The target was a DNA-binding protein from Hyphomicrobiales.

Target sequence: MHSVEYVRRRQAAEHLRAKFGVGSPATLAKLATLGGGPIYQKLGRIPVYRFEDLDRWAVAKIGPAQKSSSEMASQSLLNEGTASR

Starting antibody Fv, numbered sequentially along each chain: VH: EVQLVQSGAEVKKPGESLKISCKGSGYTFTSGGIGWVRQMPGKGLEWMGIIWPYDSDTRYSPSFQGQVTISADKSISTAYLQWSSLKASDTAMYYCARIVLGIGRPPIVIWGQGTMVTVSS VL: DIQMTQSPSTLSASVGDRVTITCRASQSVGNFLAWYQQRPGKAPKLLIYKASNLQSGVPSRFSGSGSGTEFTLTISSLQPDDFATYYCQHIDPLEWHFTFGQGTKVEIK

Folding the sequences together gives this model.
Amino acid sequence: MHSVEYVRRRQAAEHLRAKFGVGSPATLAKLATLGGGPIYQKLGRIPVYRFEDLDRWAVAKIGPAQKSSSEMASQSLLNEGTASR
Amino acid sequence: EVQLVQSGAEVKKPGESLKISCKGSGYTFTSGGIGWVRQMPGKGLEWMGIIWPYDSDTRYSPSFQGQVTISADKSISTAYLQWSSLKASDTAMYYCARIVLGIGRPPIVIWGQGTMVTVSS
Amino acid sequence: DIQMTQSPSTLSASVGDRVTITCRASQSVGNFLAWYQQRPGKAPKLLIYKASNLQSGVPSRFSGSGSGTEFTLTISSLQPDDFATYYCQHIDPLEWHFTFGQGTKVEIK
């Protein structure tokens, strides 16, 4: 239902939290540096996200029981960010 | 502690309008979606749709698109299910539920007590 | 459109029995499947999420298994509180379209 609208990390995190119960601006920032986070682009120096890319990334992390080391690291960061809210 | 309290039972006639409510308490209402489920007498559960009160994003099941309106007023922590013109086939129990799917955590699914709607001549 | 078909539609059992309910999806749903219990006159209660994970507060006699197109809910030793109707539910997390099976009523023998 969302258009091709772009949002900053605060809104992106709020979106992920409302639908999937995980995410914070700090977690998204860490994932942008480490990899394994949602696809983003930059408007100047500002990271921006599409809701569709956030949703696809989140759904991929729900996935099967067995995960790669990179996916497990991403999952830990998500859980850590949720716990700090 | 977290609760969804639905409005009381309704007895209506065909052609009348109706708006039933689902009030959340004990949590930040903008945290999670409010889904609606229909259960016709003696029948199973049917998904109707969901709204996210934080931005009013609304998704309908194809079977209910255009048949009902789902809305929310986050200032009073309340979601609504609305018909413009009731039919006898709208006779059912209607449940609301707070839903967060969860990643790396269990989902949150908290149900209201249900609202019985009876539509008869 | 994904169809969820449960079997059996009705099951008669005694306290202490092992009960197995099957849910079949018309196409693969991965592990995006949940199981619900509904007692007469009550709201549904989530038992199992992501096919095999037990929700908090649900007794360990309940278990779920399966992936793809075929799923099973098992009650290892049926208790008096377990006489209820059980629903499987597919969750499409991108479209937020949920599909319930038709239900399985577990009755006292």

All structures and outcomes described here were computed, and none was measured experimentally.

The first round paired heavy-chain G32E with light-chain L94N. Gly32 had grazed target Ala18, while Leu94 lay against target Asp55, Arg56 and Val59. Predicted binding went down relative to the starting design, which remained the reference (the best design so far). The variant could not be placed reliably, so a cost from losing the hydrophobic leucine was only a possibility.

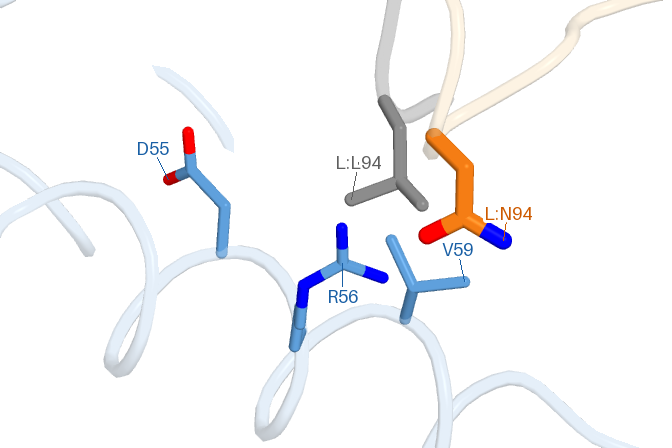
Light-chain L94N is overlaid on the reference pose beside target Asp55, Arg56 and Val59, with the old side chain gray, the new one orange and target residues blue. The close-ups each come from a single predicted structure, whose polar contacts are dashed; the discussion ignores those that don't recur across predictions.

The second round combined heavy-chain T28E and S31R with light-chain K50I. Only Lys50 had made steady contact, touching target Ile62 and hydrogen-bonding to its backbone. The variant was predicted to be a far stronger binder and became the reference. Ile50 kept the Ile62 packing, and heavy-chain Leu101 joined it, while heavy-chain Gly102 and Gly104 gained backbone hydrogen bonds to target Gly63. Glu28 made no lasting contact, and Arg31 reached target Ala83 but approached the like-charged Arg17. A hydrophobic partner for Ile62 plausibly helped, although no mutation was isolated.

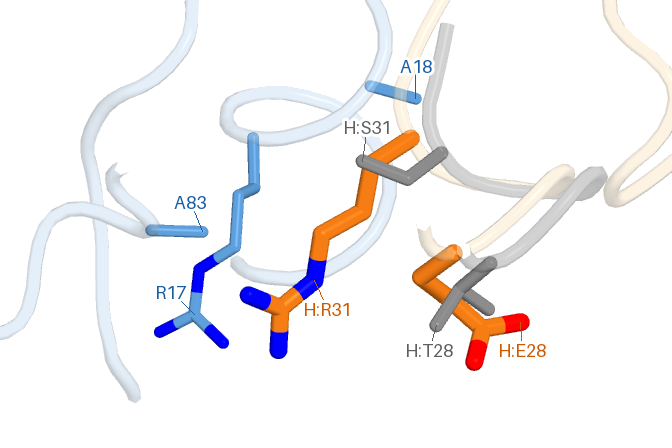
Heavy-chain S31R and T28E are shown with target Arg17, Ala18 and Ala83.

Heavy-chain G26W and G104T came next. Gly26 had no steady partner, whereas Gly104 bonded to the backbone of target Gly63. Following these mutations, the antibody was predicted to bind more weakly, and both were dropped. Trp26 stayed out of contact. Thr104 met target Gln75 and hydrogen-bonded to Asn79, but the bonds from heavy-chain positions 102 and 104 to Gly63 disappeared, suggesting that the branched threonine distorted the CDR-H3 loop.

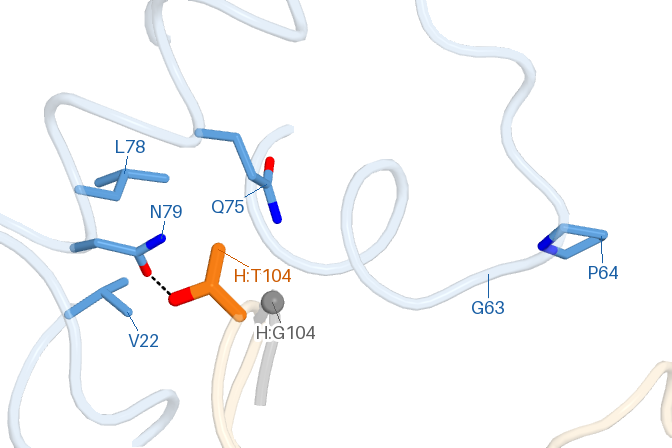
Heavy-chain G104T is shown with target Gly63, Gln75 and Asn79.

In the fourth round, heavy-chain R31N and G102R replaced the arginine beside target Arg17 and Ala83 and the glycine bonded to target Gly63. The pair decreased predicted affinity and was not kept. Both new residues only skimmed the target, and heavy-chain Leu101 lost its backbone bond to target Lys19. The loop may have needed the small size or flexibility of glycine at position 102.

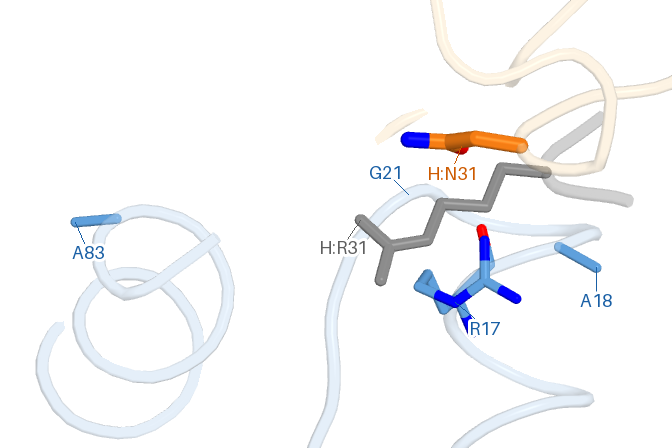
Heavy-chain R31N is shown with target Arg17, Ala18, Gly21 and Ala83.

The fifth round introduced heavy-chain D57E and G104N. Asp57 had formed a salt bridge with target Lys19, and Gly104 a backbone bond with target Gly63. In the prediction, this variant bound more strongly than the reference and replaced it. The longer Glu57 retained the bridge and reached target His2, while Asn104 hydrogen-bonded to target Gln75. Light-chain Trp96 also regained contact with target Phe20. These additions apparently outweighed the lost backbone bonds to Gly63.

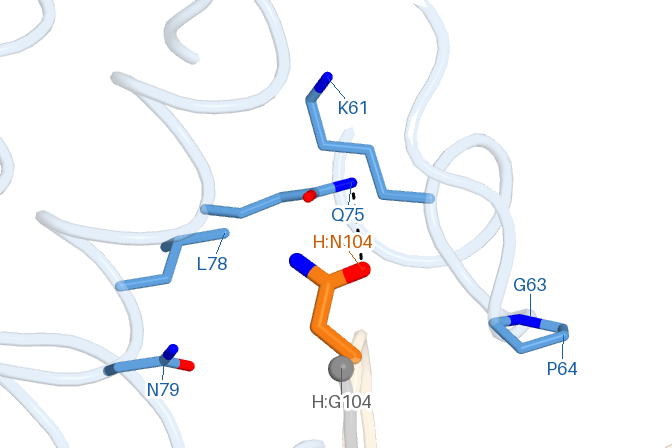
Heavy-chain G104N is shown with target Lys61, Gly63 and Gln75.

Heavy-chain G33R was then tried with light-chain N53Q. Gly33 had brushed target Ala18, and Asn53 rested on target Pro64. Computed binding fell sharply, leaving the reference unchanged. No dependable complex emerged to explain the fall, though there may have been too little room for arginine at position 33.

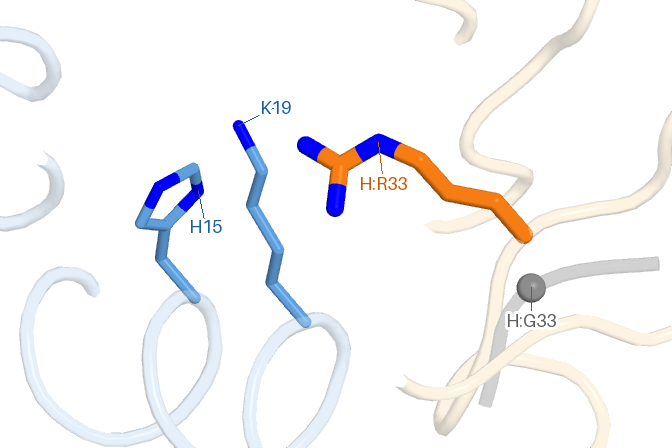
Heavy-chain G33R is shown with target His15 and Lys19.

The seventh round joined heavy-chain D55N to light-chain L94Y. The aspartate had only grazed target His2, while the leucine covered target Asp55, Arg56 and Val59. Set against the reference, the variant was a stronger predicted binder, and both mutations were carried forward. Asn55 had no stable contact, and Tyr94 covered the same helical patch as leucine. Target Gly63 regained its bond to heavy-chain Gly102 and picked up light-chain Tyr49. An aromatic ring with a polar tip may have suited this partly charged patch, but D55N could also have contributed.

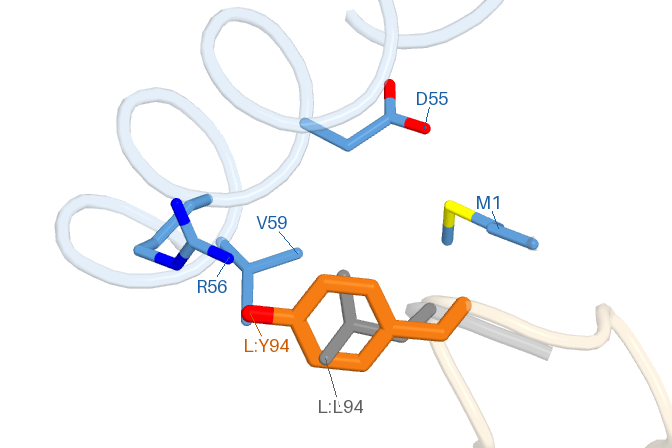
Light-chain L94Y is shown with target Asp55, Arg56 and Val59.

Heavy-chain R31S and W52F next altered the arginine near target Arg17 and the tryptophan on target Ala18 and Lys19. Following this change, the antibody was expected to bind about as strongly as before, so the reference stood. Ser31 removed the like-charge pairing, while the smaller Phe52 held Lys19 but lost Ala18. Either both positions were tolerant or the effects cancelled.

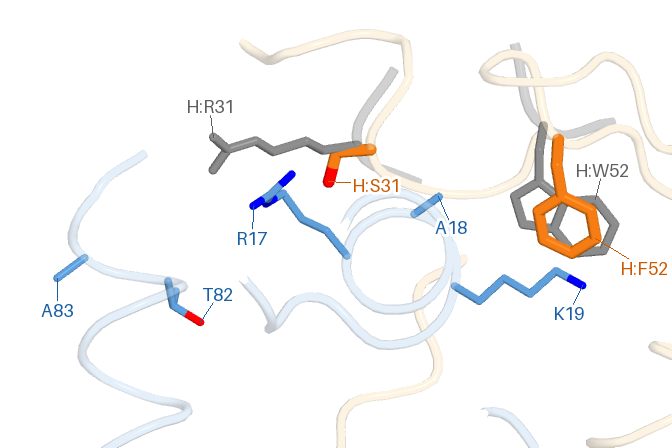
Heavy-chain R31S and W52F are shown with target Arg17, Ala18 and Lys19.

The ninth round combined heavy-chain R98H and I108T with light-chain W96D. Of the original residues, only Trp96 had engaged the target, at Lys19 and Phe20. The mutations greatly decreased modelled affinity and were discarded. Asp96 formed a salt bridge with Lys19, but heavy-chain Glu57 lost its own, and the tryptophan packing vanished. Exchanging one bridge for another probably could not repay that loss. His98 and Thr108 made no steady contact, though they might have reshaped CDR-H3.

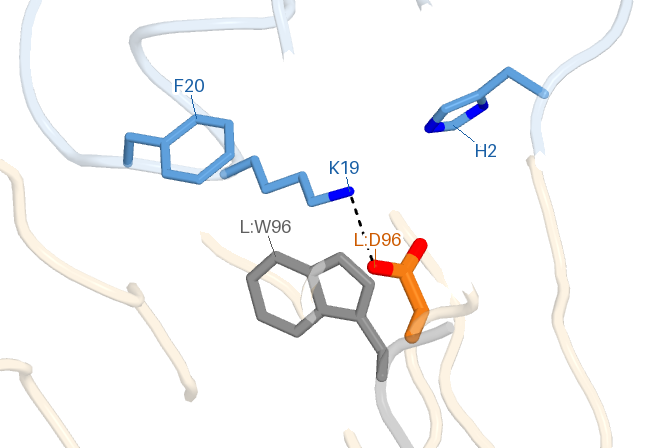
Light-chain W96D is shown with target His2, Lys19 and Phe20.

Heavy-chain G33L then accompanied light-chain Y49E and Y94W. On the target, Gly33 had skimmed Ala18, Tyr49 had touched Gly63, and Tyr94 had covered Asp55, Arg56 and Val59. The variant was computed to bind far less strongly than the reference and was set aside. Its placement was too uncertain to assign contacts. As with G33R, crowding at position 33 was plausible, but neither round tested that position alone.

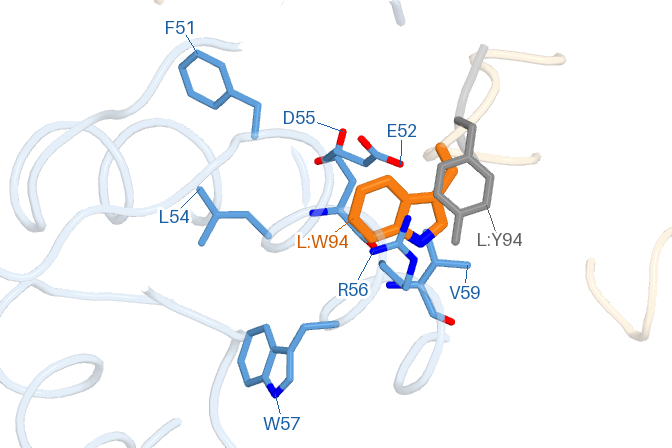
Light-chain Y94W is overlaid on the reference pose beside target Asp55, Arg56 and Val59.

The eleventh round made heavy-chain N104T and R105F. In the reference, Asn104 bonded to the backbone of target Lys61 and Gly63 and touched Ala65 and Gln75. Arg105 lay on target Val22 and hydrogen-bonded to Gly63 and Asn79. Predicted binding went down, and the reference was retained. Thr104 again engaged Gln75 and Asn79, and Phe105 rested on target Gly21 and Val22, but the loop's backbone bonds to Lys61 and Gly63 were gone. The side-chain contacts seemed a poor substitute for that pairing.

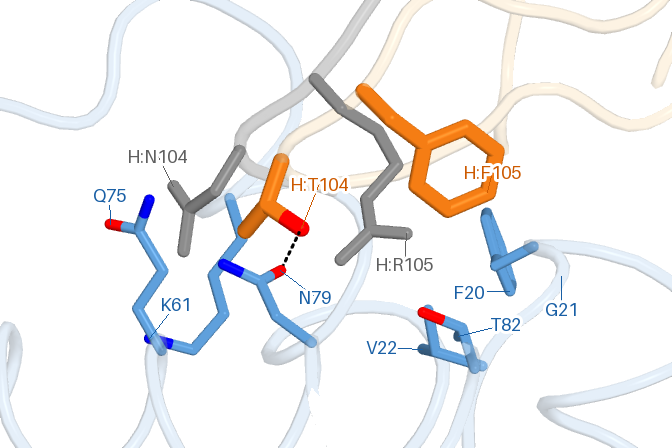
Heavy-chain N104T and R105F are shown with target Gly21, Val22, Gln75 and Asn79.

Heavy-chain T30I and light-chain P93D followed. Thr30 had made marginal contact with target Ala18, while Pro93 sat against target Val59 and Ile62. The variant was a far weaker binder in the prediction and was not adopted. No reliable binding mode was found, but a carboxylate would probably have been unfavorable against two hydrophobic residues, and removing proline may have loosened the loop.

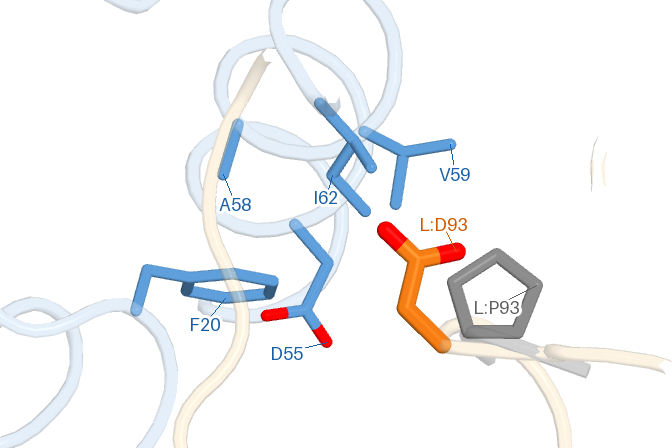
Light-chain P93D is overlaid on the reference pose beside target Asp55, Val59 and Ile62.

The thirteenth round tested heavy-chain R59Q and L101K. Arg59 had lain near the like-charged target Lys19, and Leu101 had bonded to that lysine's backbone while contacting target Phe20 and Ile62. Following these mutations, the antibody was predicted to bind much more weakly, and neither was kept. The complex could not be modelled with confidence. Placing lysine in a hydrophobic site likely cost more than any relief of repulsion returned.

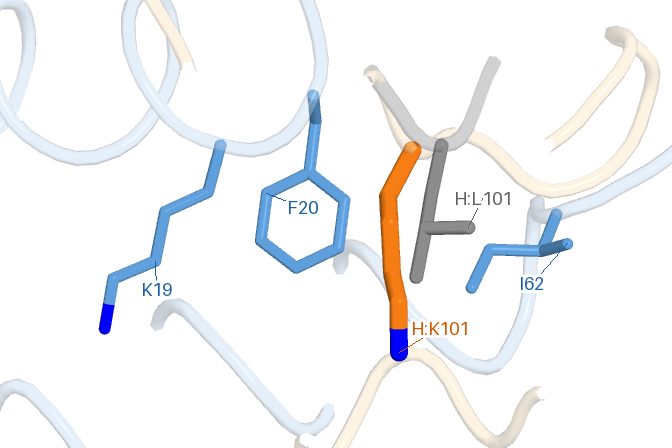
Heavy-chain L101K is overlaid on the reference pose beside target Lys19, Phe20 and Ile62.

Heavy-chain R31S and N104G, with light-chain Y94L, then restored three starting residues. On the target, Arg31 had neighbored Arg17, Asn104 had engaged Lys61, Gly63, Ala65 and Gln75, and Tyr94 had covered the patch around Val59. The reversions decreased predicted affinity and were dropped. Ser31 had no steady partner, Gly104 kept only the Gly63 bond, and Leu94 touched the same residues as tyrosine. Because R31S had been tolerated alongside W52F, the loss more likely arose at position 104, position 94 or both.

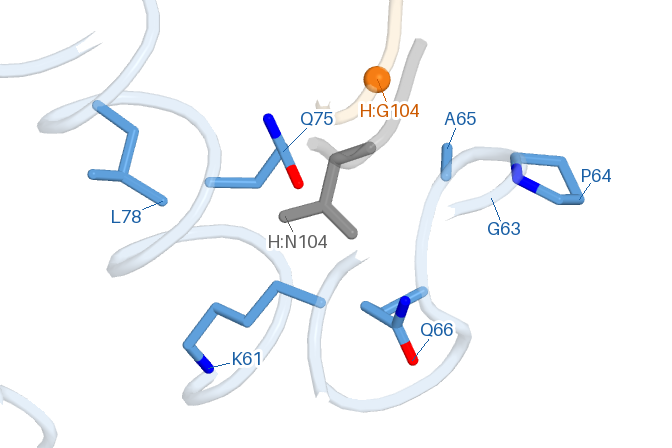
Heavy-chain N104G is shown with target Lys61, Gly63, Ala65 and Gln75.

The fifteenth round combined heavy-chain G26E with light-chain I50W and W96E. Gly26 had no lasting contact, Ile50 touched target Ile62, and Trp96 lay on target Lys19 and Phe20. The variant was modelled to bind less strongly than the reference, which stayed in place. Glu26 found no partner, and Trp50 kept Ile62, although heavy-chain Leu101 lost it. Glu96 took over the Lys19 salt bridge from heavy-chain Glu57, gave up Phe20 and approached the like-charged target Asp55. As with W96D, an acid appeared to be a poor replacement for the aromatic ring.

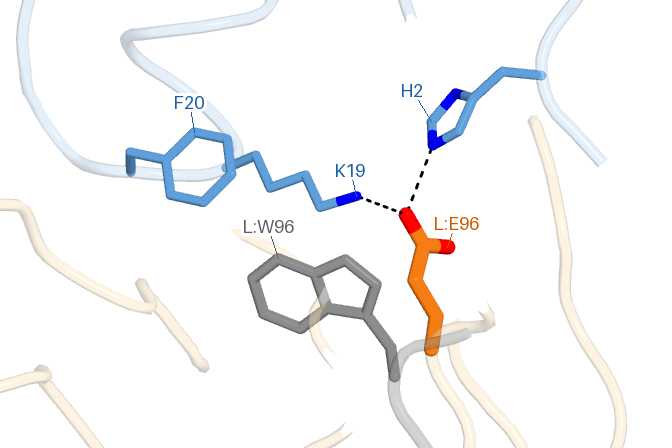
Light-chain W96E is shown with target His2, Lys19 and Phe20.

The best design overall came from the seventh round and carried heavy-chain T28E, S31R, D55N, D57E and G104N with light-chain K50I and L94Y. It was predicted to bind far more strongly than the starting design, with moderate confidence in the modelled interface.

Final sequence: VH: EVQLVQSGAEVKKPGESLKISCKGSGYEFTRGGIGWVRQMPGKGLEWMGIIWPYNSETRYSPSFQGQVTISADKSISTAYLQWSSLKASDTAMYYCARIVLGINRPPIVIWGQGTMVTVSS VL: DIQMTQSPSTLSASVGDRVTITCRASQSVGNFLAWYQQRPGKAPKLLIYIASNLQSGVPSRFSGSGSGTEFTLTISSLQPDDFATYYCQHIDPYEWHFTFGQGTKVEIK

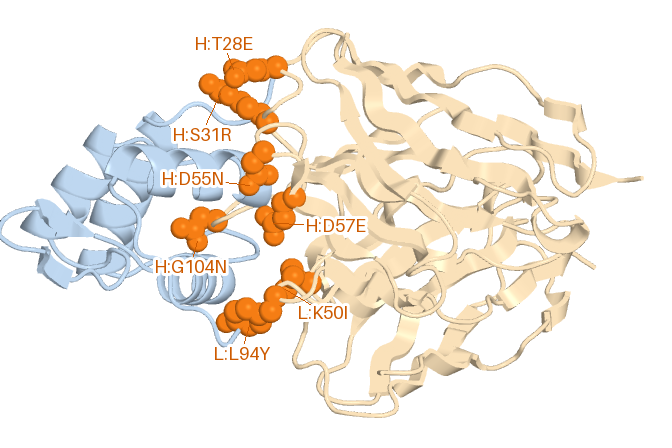
The final complex is shown with the target pale blue, the antibody pale orange and the side chains that differ from the start as orange spheres.

Taken together, the predictions favored hydrophobic cover for target Phe20, Val22, Val59 and Ile62. This came from heavy-chain Val100, Leu101 and Ile103 and light-chain Phe32, Ile50, Pro93 and Trp96, with light-chain Tyr94 at the partly charged edge. They also favored a CDR-H3 backbone able to pair with target Lys19, Lys61 and Gly63, best seen with heavy-chain Gly102, Asn104 and Arg105. Target Lys19 appeared best served by an acid at heavy-chain position 57 and aromatic rings at heavy-chain position 52 and light-chain position 96.

The predictions disfavored variants with charge at heavy-chain position 101 or light-chain positions 93 and 96, bulky replacements for heavy-chain Gly32, Gly33 or Gly102, or threonine at heavy-chain position 104. Because every round changed several residues, each of these single-position preferences remained an inference.